User: The target is streptothricin hydrolase from Pseudomonadota.

Target sequence: MSRTALLVIDPQYDYFDNGKFPLWNADNTLNEIVSAIHAAKEQDAAVVLVQHVSDEESPFFVADTQGVKLHQAILDAAPDAPIVTKEHADAFQDTNLTELLNDLEVDRLVVCGMMTQNCVTHTAISDDADPYQVSILSDACTTREELLHLIALDAIKTKVKFTDLKYAFERPN

Starting minibinder: DEEEEEFFEELEEALEELKEEKGEEKFDKMTDRHYDIMFEAAYVKYMANGGKLESEDEIYDILEEVFDQILEYYDELYEKQ

The predicted pose of the binder on its target:
């Protein structure tokens, strides 16, 4: 059977208040992601969490720090979700994401998270995402500033579909 | 990576050409943060085009488009006050 997966990209503490790289609109985006997780679970869509881990020379997401940890609200909303660890912007690159999605029998991806122009974009337009019908849940994405968020969405609008929480998980399944 | 570094080097050259064409006074209100946003926005447009540009004219066109978007955003902010 075909199935949808919600990919939750990098909702990690360095992107929030008191982190090393706090983002615009981060708390509202976190709430939208939590709502998306609940909506996905109600429609029997899979939830996959993605966690970026950087080396010791990086300005944030350094391994074994508080900042690299996934936000507790995400873990509370998706306690059984698998976690994919990545070192590149593209969540498919050098990870087990493709194998995991195949095991879950997924053919649709709904992507959300942080940052809009970076990990979200690189994952959504990845060649490795070609087998899937890809949508971005734009209200559940954010970055450093609103202008950059809007420019990023506009730049890729011919490559991917955008969706919202009302329609993201609507399927006959 | 090496292709990313080359893009930003060409983008800096394009910025100097843009300043000569538009007039440096249009850049007087821009801060380091505005330039960082402009360059990152140009990079996402480059990636959306497949990460491959055929000429310096294409890099200049991307930068000019982003610059116009940044100017429009600031004009809107000032008018709202």

Advisor: All structures and binding effects discussed here are computed, and none has been measured.

User: What does Lys45Phe/Leu77Gln do to the binder?

Advisor: It gives a predicted gain and becomes the current lead. In the binder's third helix, Lys45 only grazes the target's Ile151, Asp154 and Ala155, whereas Phe45 rests against Ala155. In the fourth helix, Gln77 brushes the target's Glu146, which Leu77 does not. Binder Val44 takes over Ala48's contact with Ala155, while Ile37 reaches target Leu147 and Val66 reaches Ile151. Broader nonpolar contact may explain the gain, though neither substitution is isolated.

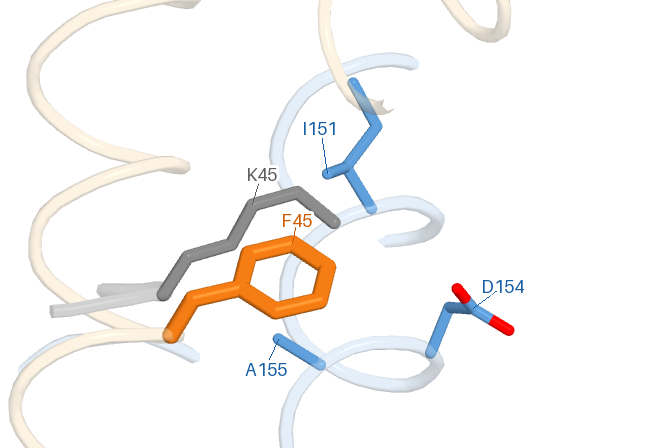
Lys45Phe beside target Ile151, Asp154 and Ala155, with the old side chain gray, the new one orange and target residues blue. In every panel, a dashed line is a polar contact in that particular model; the discussion ignores those that don't recur across predictions.

User: And Glu65Arg/Gln69Met, in the fourth helix?

Advisor: This mutant scores below the current lead. Arg65 replaces a repulsion from the target's Asp154 with a salt bridge, but sits near its positive Lys157. Met69 keeps Gln69's contact with Ile151 and lies against Asp154 without the former hydrogen bond. Binder Tyr73 gains target Leu150, while Val44 loses Ala152. Which change costs most is unclear.

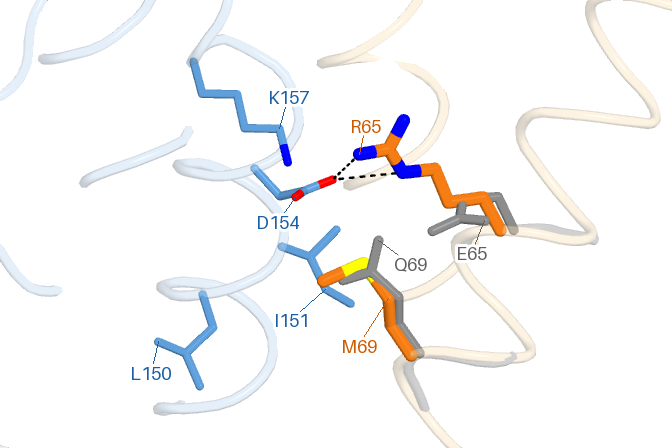
Gln69Met and Glu65Arg with target Leu150, Ile151, Asp154 and Lys157.

User: What about Phe45Lys/Met47Val/Gln69Met?

Advisor: The predicted loss is large. Lys45 still meets the target's Ala155, and Val47, like Met47, meets His122. Met69 again gives up the hydrogen bond to Asp154, with the same shifts at binder Tyr73 and Val44. Less nonpolar bulk at 45 and 47 may matter, but the contacts do not settle it.

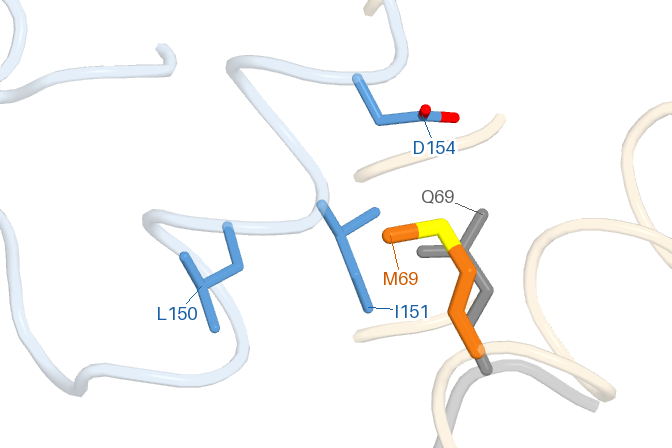
Gln69Met with target Leu150, Ile151 and Asp154.

User: How does Arg33Ile/Ala41Gly/Met47Leu fare?

Advisor: It is predicted to strengthen binding and becomes the current lead. Ile33 stays against Glu145 in a target loop, without Arg33's salt bridge. Gly41 only skims the target's Leu148 and Ile151, the latter a firm contact for Ala41, and Leu47 keeps His122. The contacts offer no clear cause, but the salt bridge appears dispensable in this combination.

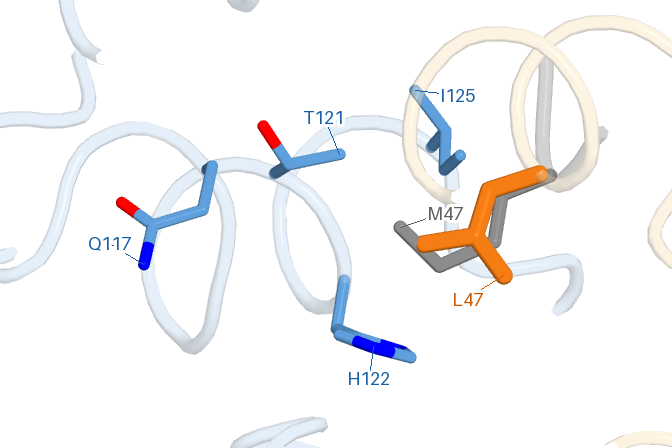
Met47Leu with target Gln117, Thr121, His122 and Ile125.

User: What happens with Ala48Thr?

Advisor: It scores far below the current lead. Thr48 keeps Ala48's contact with the target's Ile156 and adds a hydrogen bond to the backbone of Ala155. That bond evidently does not compensate, perhaps because a branched side chain crowds this spot and suits a helix less well than alanine.

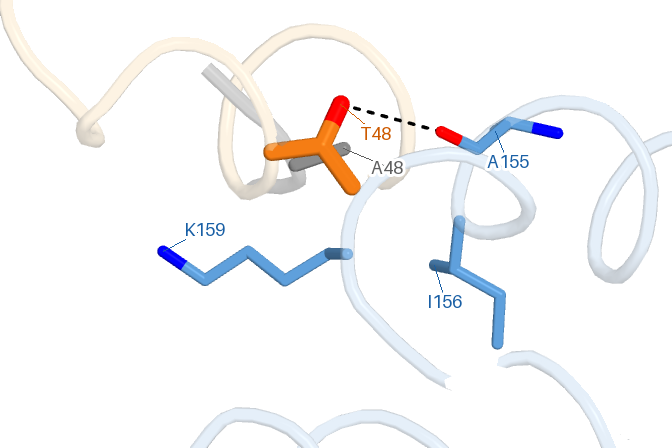
Ala48Thr with target Ala155, Ile156 and Lys159.

User: And Glu40Asn/Glu65Phe/Ile70Leu?

Advisor: The combination is predicted to be deleterious. Binder Glu40 hydrogen-bonds to the target's Gln117, forms a salt bridge with Arg144 and touches Leu148; the shorter, neutral Asn40 keeps only Leu148. Phe65 hardly reaches Asp154, to which binder Gln69 loses its hydrogen bond, and Leu70 preserves Ile70's contact with Leu147. The missing polar bonds are a plausible cause.

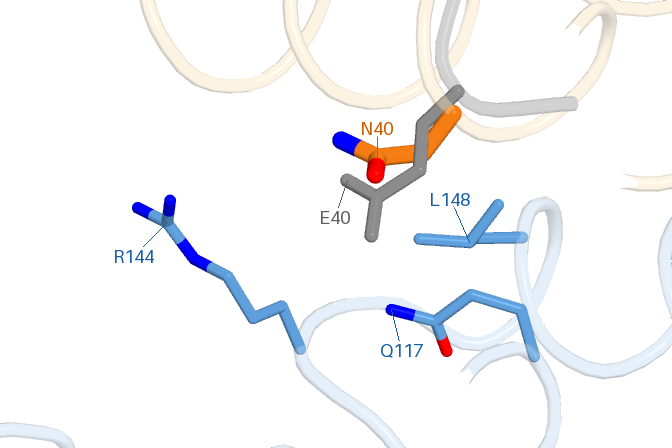
Glu40Asn with target Gln117, Arg144 and Leu148.

User: What does Gln69Met do alone?

Advisor: It brings a predicted gain and is carried into the current lead. Methionine gives up the hydrogen bond to the target's Asp154 but lies against both that residue and Ile151, whose greasy surface probably suits it better than an amide. The earlier losses with Met69 may therefore reflect its companion substitutions or the different background.

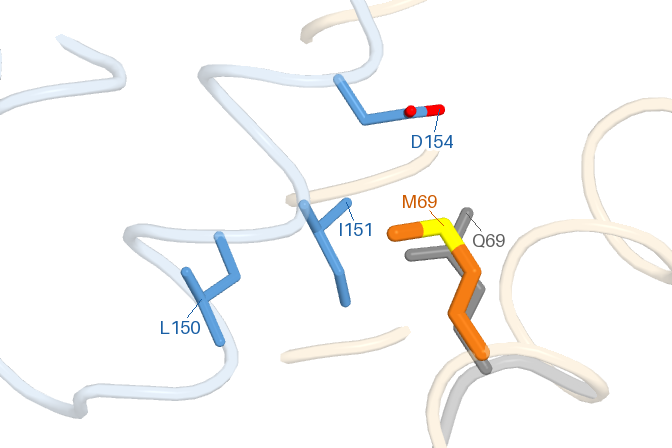
Gln69Met with target Leu150, Ile151 and Asp154.

User: How about Tyr43Leu/Val44Leu?

Advisor: This pair is predicted to weaken binding sharply. Neither residue at 43 holds onto the target. Leu44 retains Val44's contacts with target Gln117 and Ala152 but loses Ala155, while binder Leu47 leaves His122 and Val66 leaves Ile151. The larger leucine may wedge the surfaces apart, although an indirect effect from 43 is possible.

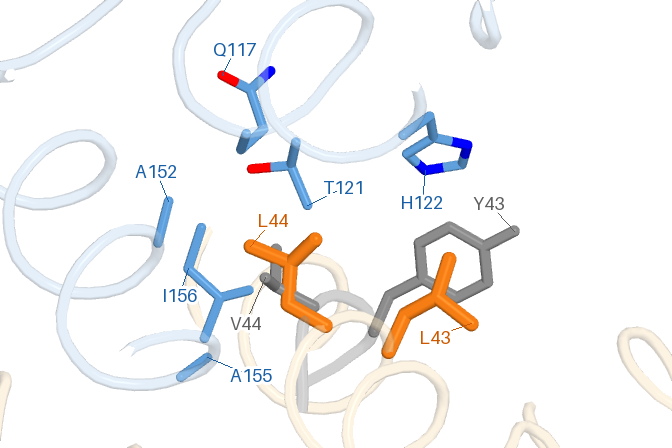
Val44Leu and Tyr43Leu with target Gln117, Thr121, His122, Ala152, Ala155 and Ile156.

User: What comes of Leu47Ala/Tyr73Phe?

Advisor: A predicted loss. Leu47 sits against the target's His122, whereas Ala47 only grazes it and Ile125. Phe73 keeps the ring's contacts with target Glu146, Leu147 and Leu150, but lacks the hydroxyl that bonds to Glu146. Either trimming could be responsible.

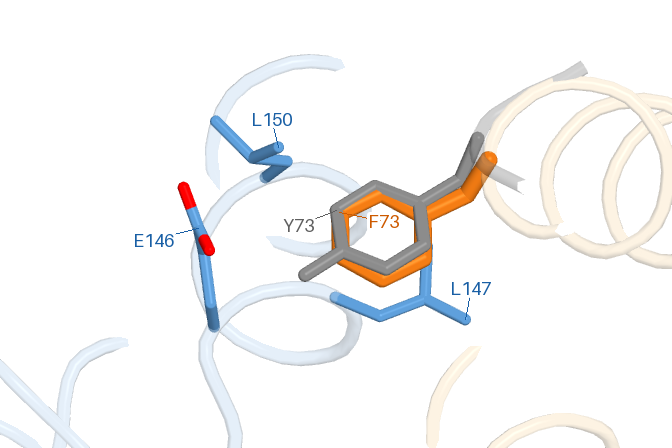
Tyr73Phe with target Glu146, Leu147 and Leu150.

User: And Ile33His/Glu40Phe?

Advisor: The mutant scores far below the current lead. His33 hydrogen-bonds to the target's Glu145, where Ile33 simply rests. Phe40 touches Leu148 but abandons Gln117 and Arg144. Binder Ile37 also loses Leu148, while Tyr74 gains Leu147. As with Asn40, losing the glutamate's polar partners is a likely cost.

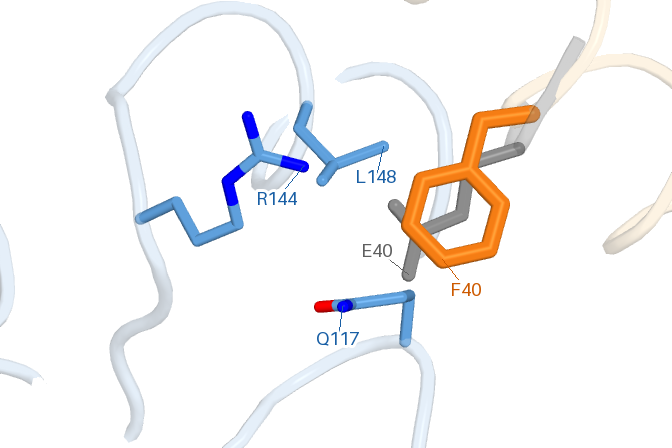
Glu40Phe with target Gln117, Arg144 and Leu148.

User: What is the effect of Glu79Ala?

Advisor: It is predicted to be neutral and is not kept. This position near the binder's C-terminus makes no lasting contact with the target as either residue.

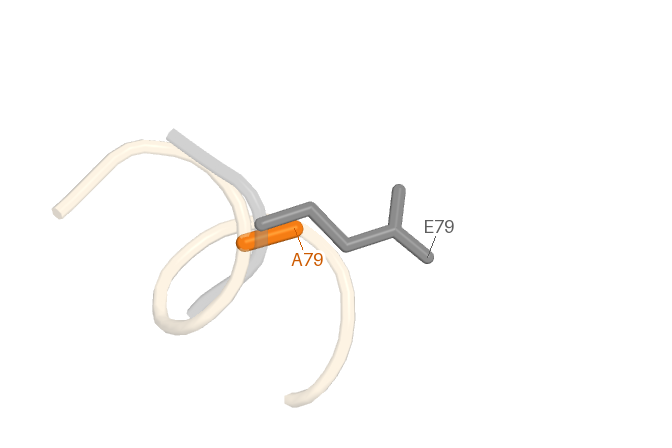
Glu79Ala, with no target residue near enough to draw.

User: How does Ile37Phe/Glu40Tyr/Tyr74Ile compare?

Advisor: It shows a large predicted loss. Phe37 adds the target's Ile151 to Ile37's contacts with Glu145, Leu147 and Leu148, and binder Ile70 also reaches Ile151. However, Tyr40 keeps only Leu148, binder Val44 loses Gln117 and Ala152, and Ile74 drops Tyr74's faint touch on Leu147. Extra nonpolar contact seemingly cannot replace Glu40's bonds, and the new rings may displace the helix.

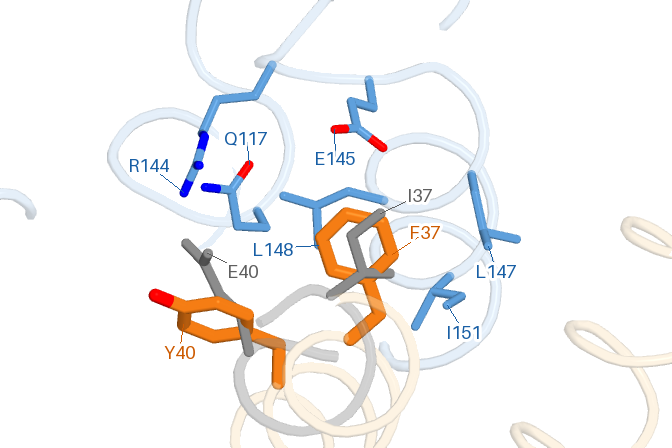
Ile37Phe and Glu40Tyr with target Gln117, Arg144, Glu145, Leu147, Leu148 and Ile151.

User: What about Glu65Arg alone?

Advisor: It scores level with the current lead, so Glu65 stays. Arginine turns repulsion from the target's Asp154 into a salt bridge, but approaches the like-charged Lys157. The two effects may cancel.

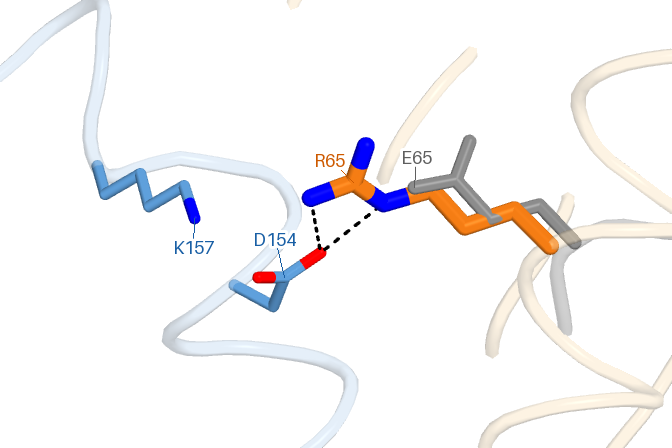
Glu65Arg with target Asp154 and Lys157.

User: And Val44Ile/Phe45Leu/Tyr73Gln?

Advisor: The predicted loss is large, and the modelled complex is too uncertain for its contacts to be read. The substitutions alter Val44's fit against target Gln117, Ala152 and Ala155, Phe45's against Ala155, and Tyr73's against Glu146, Leu147 and Leu150. None can be blamed individually.

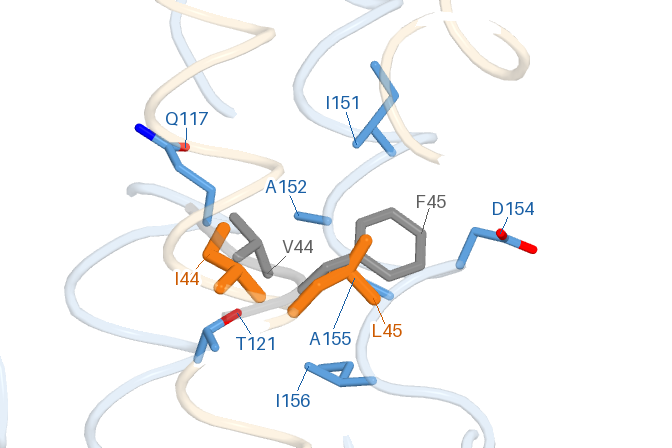
Val44Ile and Phe45Leu with target Gln117, Thr121, Ile151, Ala152, Asp154, Ala155 and Ile156.

User: What does Met38Leu/Asn49Arg do?

Advisor: Predicted binding is essentially unchanged, and the current lead stands. Both positions lie in the binder's third helix, but neither engages the target before or after.

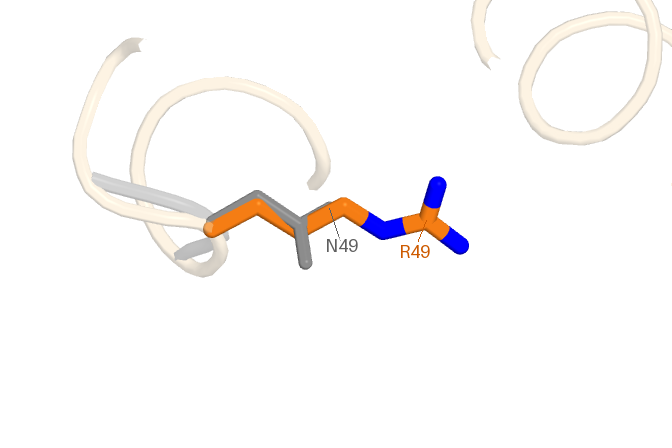
Asn49Arg, with no target residue near enough to draw.

User: How about Ile59Val/Tyr74Ile?

Advisor: This is predicted to be beneficial and becomes the current lead. Both sit in the fourth helix, where neither residue at 59 engages the target and Ile74 gives up Tyr74's slight contact with target Leu147. The interface does not explain the gain; an effect on the binder's own fold is one possibility.

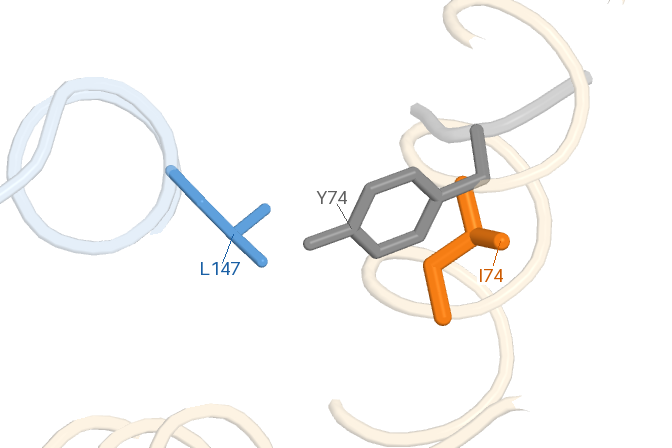
Tyr74Ile with target Leu147.

User: And Lys29Arg/Glu65Arg?

Advisor: The pair is predicted to be neutral and is not kept. Position 29, in a binder loop, stays clear of the target, and Arg65 again swaps repulsion from the target's Asp154 for a salt bridge while nearing Lys157.

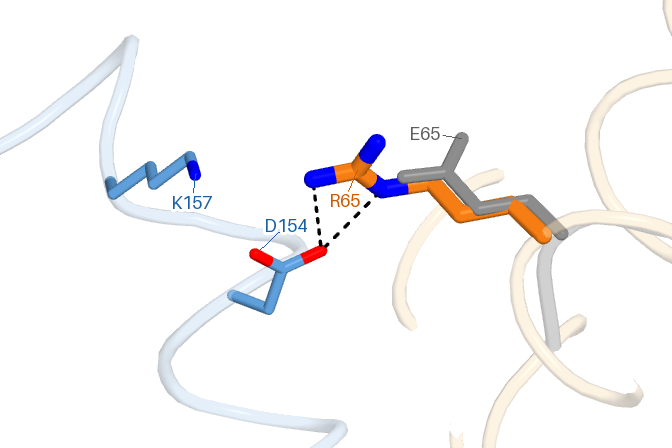
Glu65Arg with target Asp154 and Lys157.

User: Which design is best overall?

Advisor: The one carrying Arg33Ile/Ala41Gly/Lys45Phe/Met47Leu/Ile59Val/Gln69Met/Tyr74Ile/Leu77Gln. It scores far above the start, with a confidently predicted interface.

Final sequence: DEEEEEFFEELEEALEELKEEKGEEKFDKMTDIHYDIMFEGAYVFYLANGGKLESEDEVYDILEEVFDMILEYIDEQYEKQ

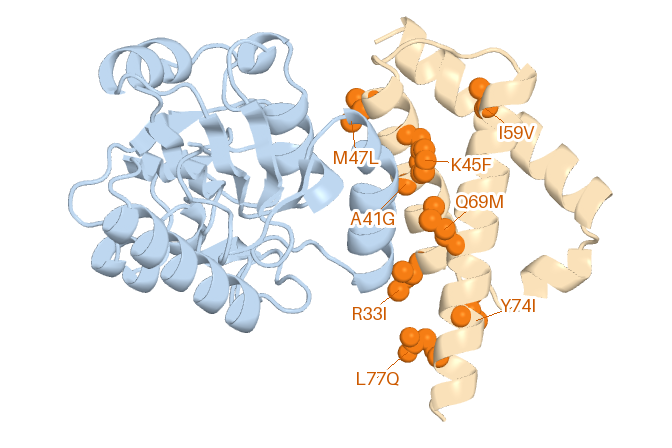
The whole final complex, with the target pale blue, the binder pale orange and side chains that differ from the start as orange spheres.

User: What does this target want from a binder?

Advisor: The predictions favor a closely fitted, mostly nonpolar face. Binder Ile37, Val66, Met69 and Ile70 cover the target's Leu147, Leu148 and Ile151, with Met69 supported by a single substitution. Ile33 rests on target Glu145, Phe45 on Ala155 and Leu47 on His122. Small side chains appear to suit 44 and 48: valine against target Gln117, Ala152 and Ala155, and alanine against Ile156.

Among polar contacts, the predictions favor Glu40, bonded to the target's Gln117 and Arg144, and Tyr73, bonded to its Glu146 with the ring against Leu147 and Leu150. Every mutant replacing either scores lower, though always alongside other substitutions.

They argue against enlarging 44 or 48, shrinking 47 and removing the acid at 40. A new polar bond is no guarantee of improvement: Thr48 brings a large predicted loss, and Arg65, between opposite target charges, brings no predicted gain.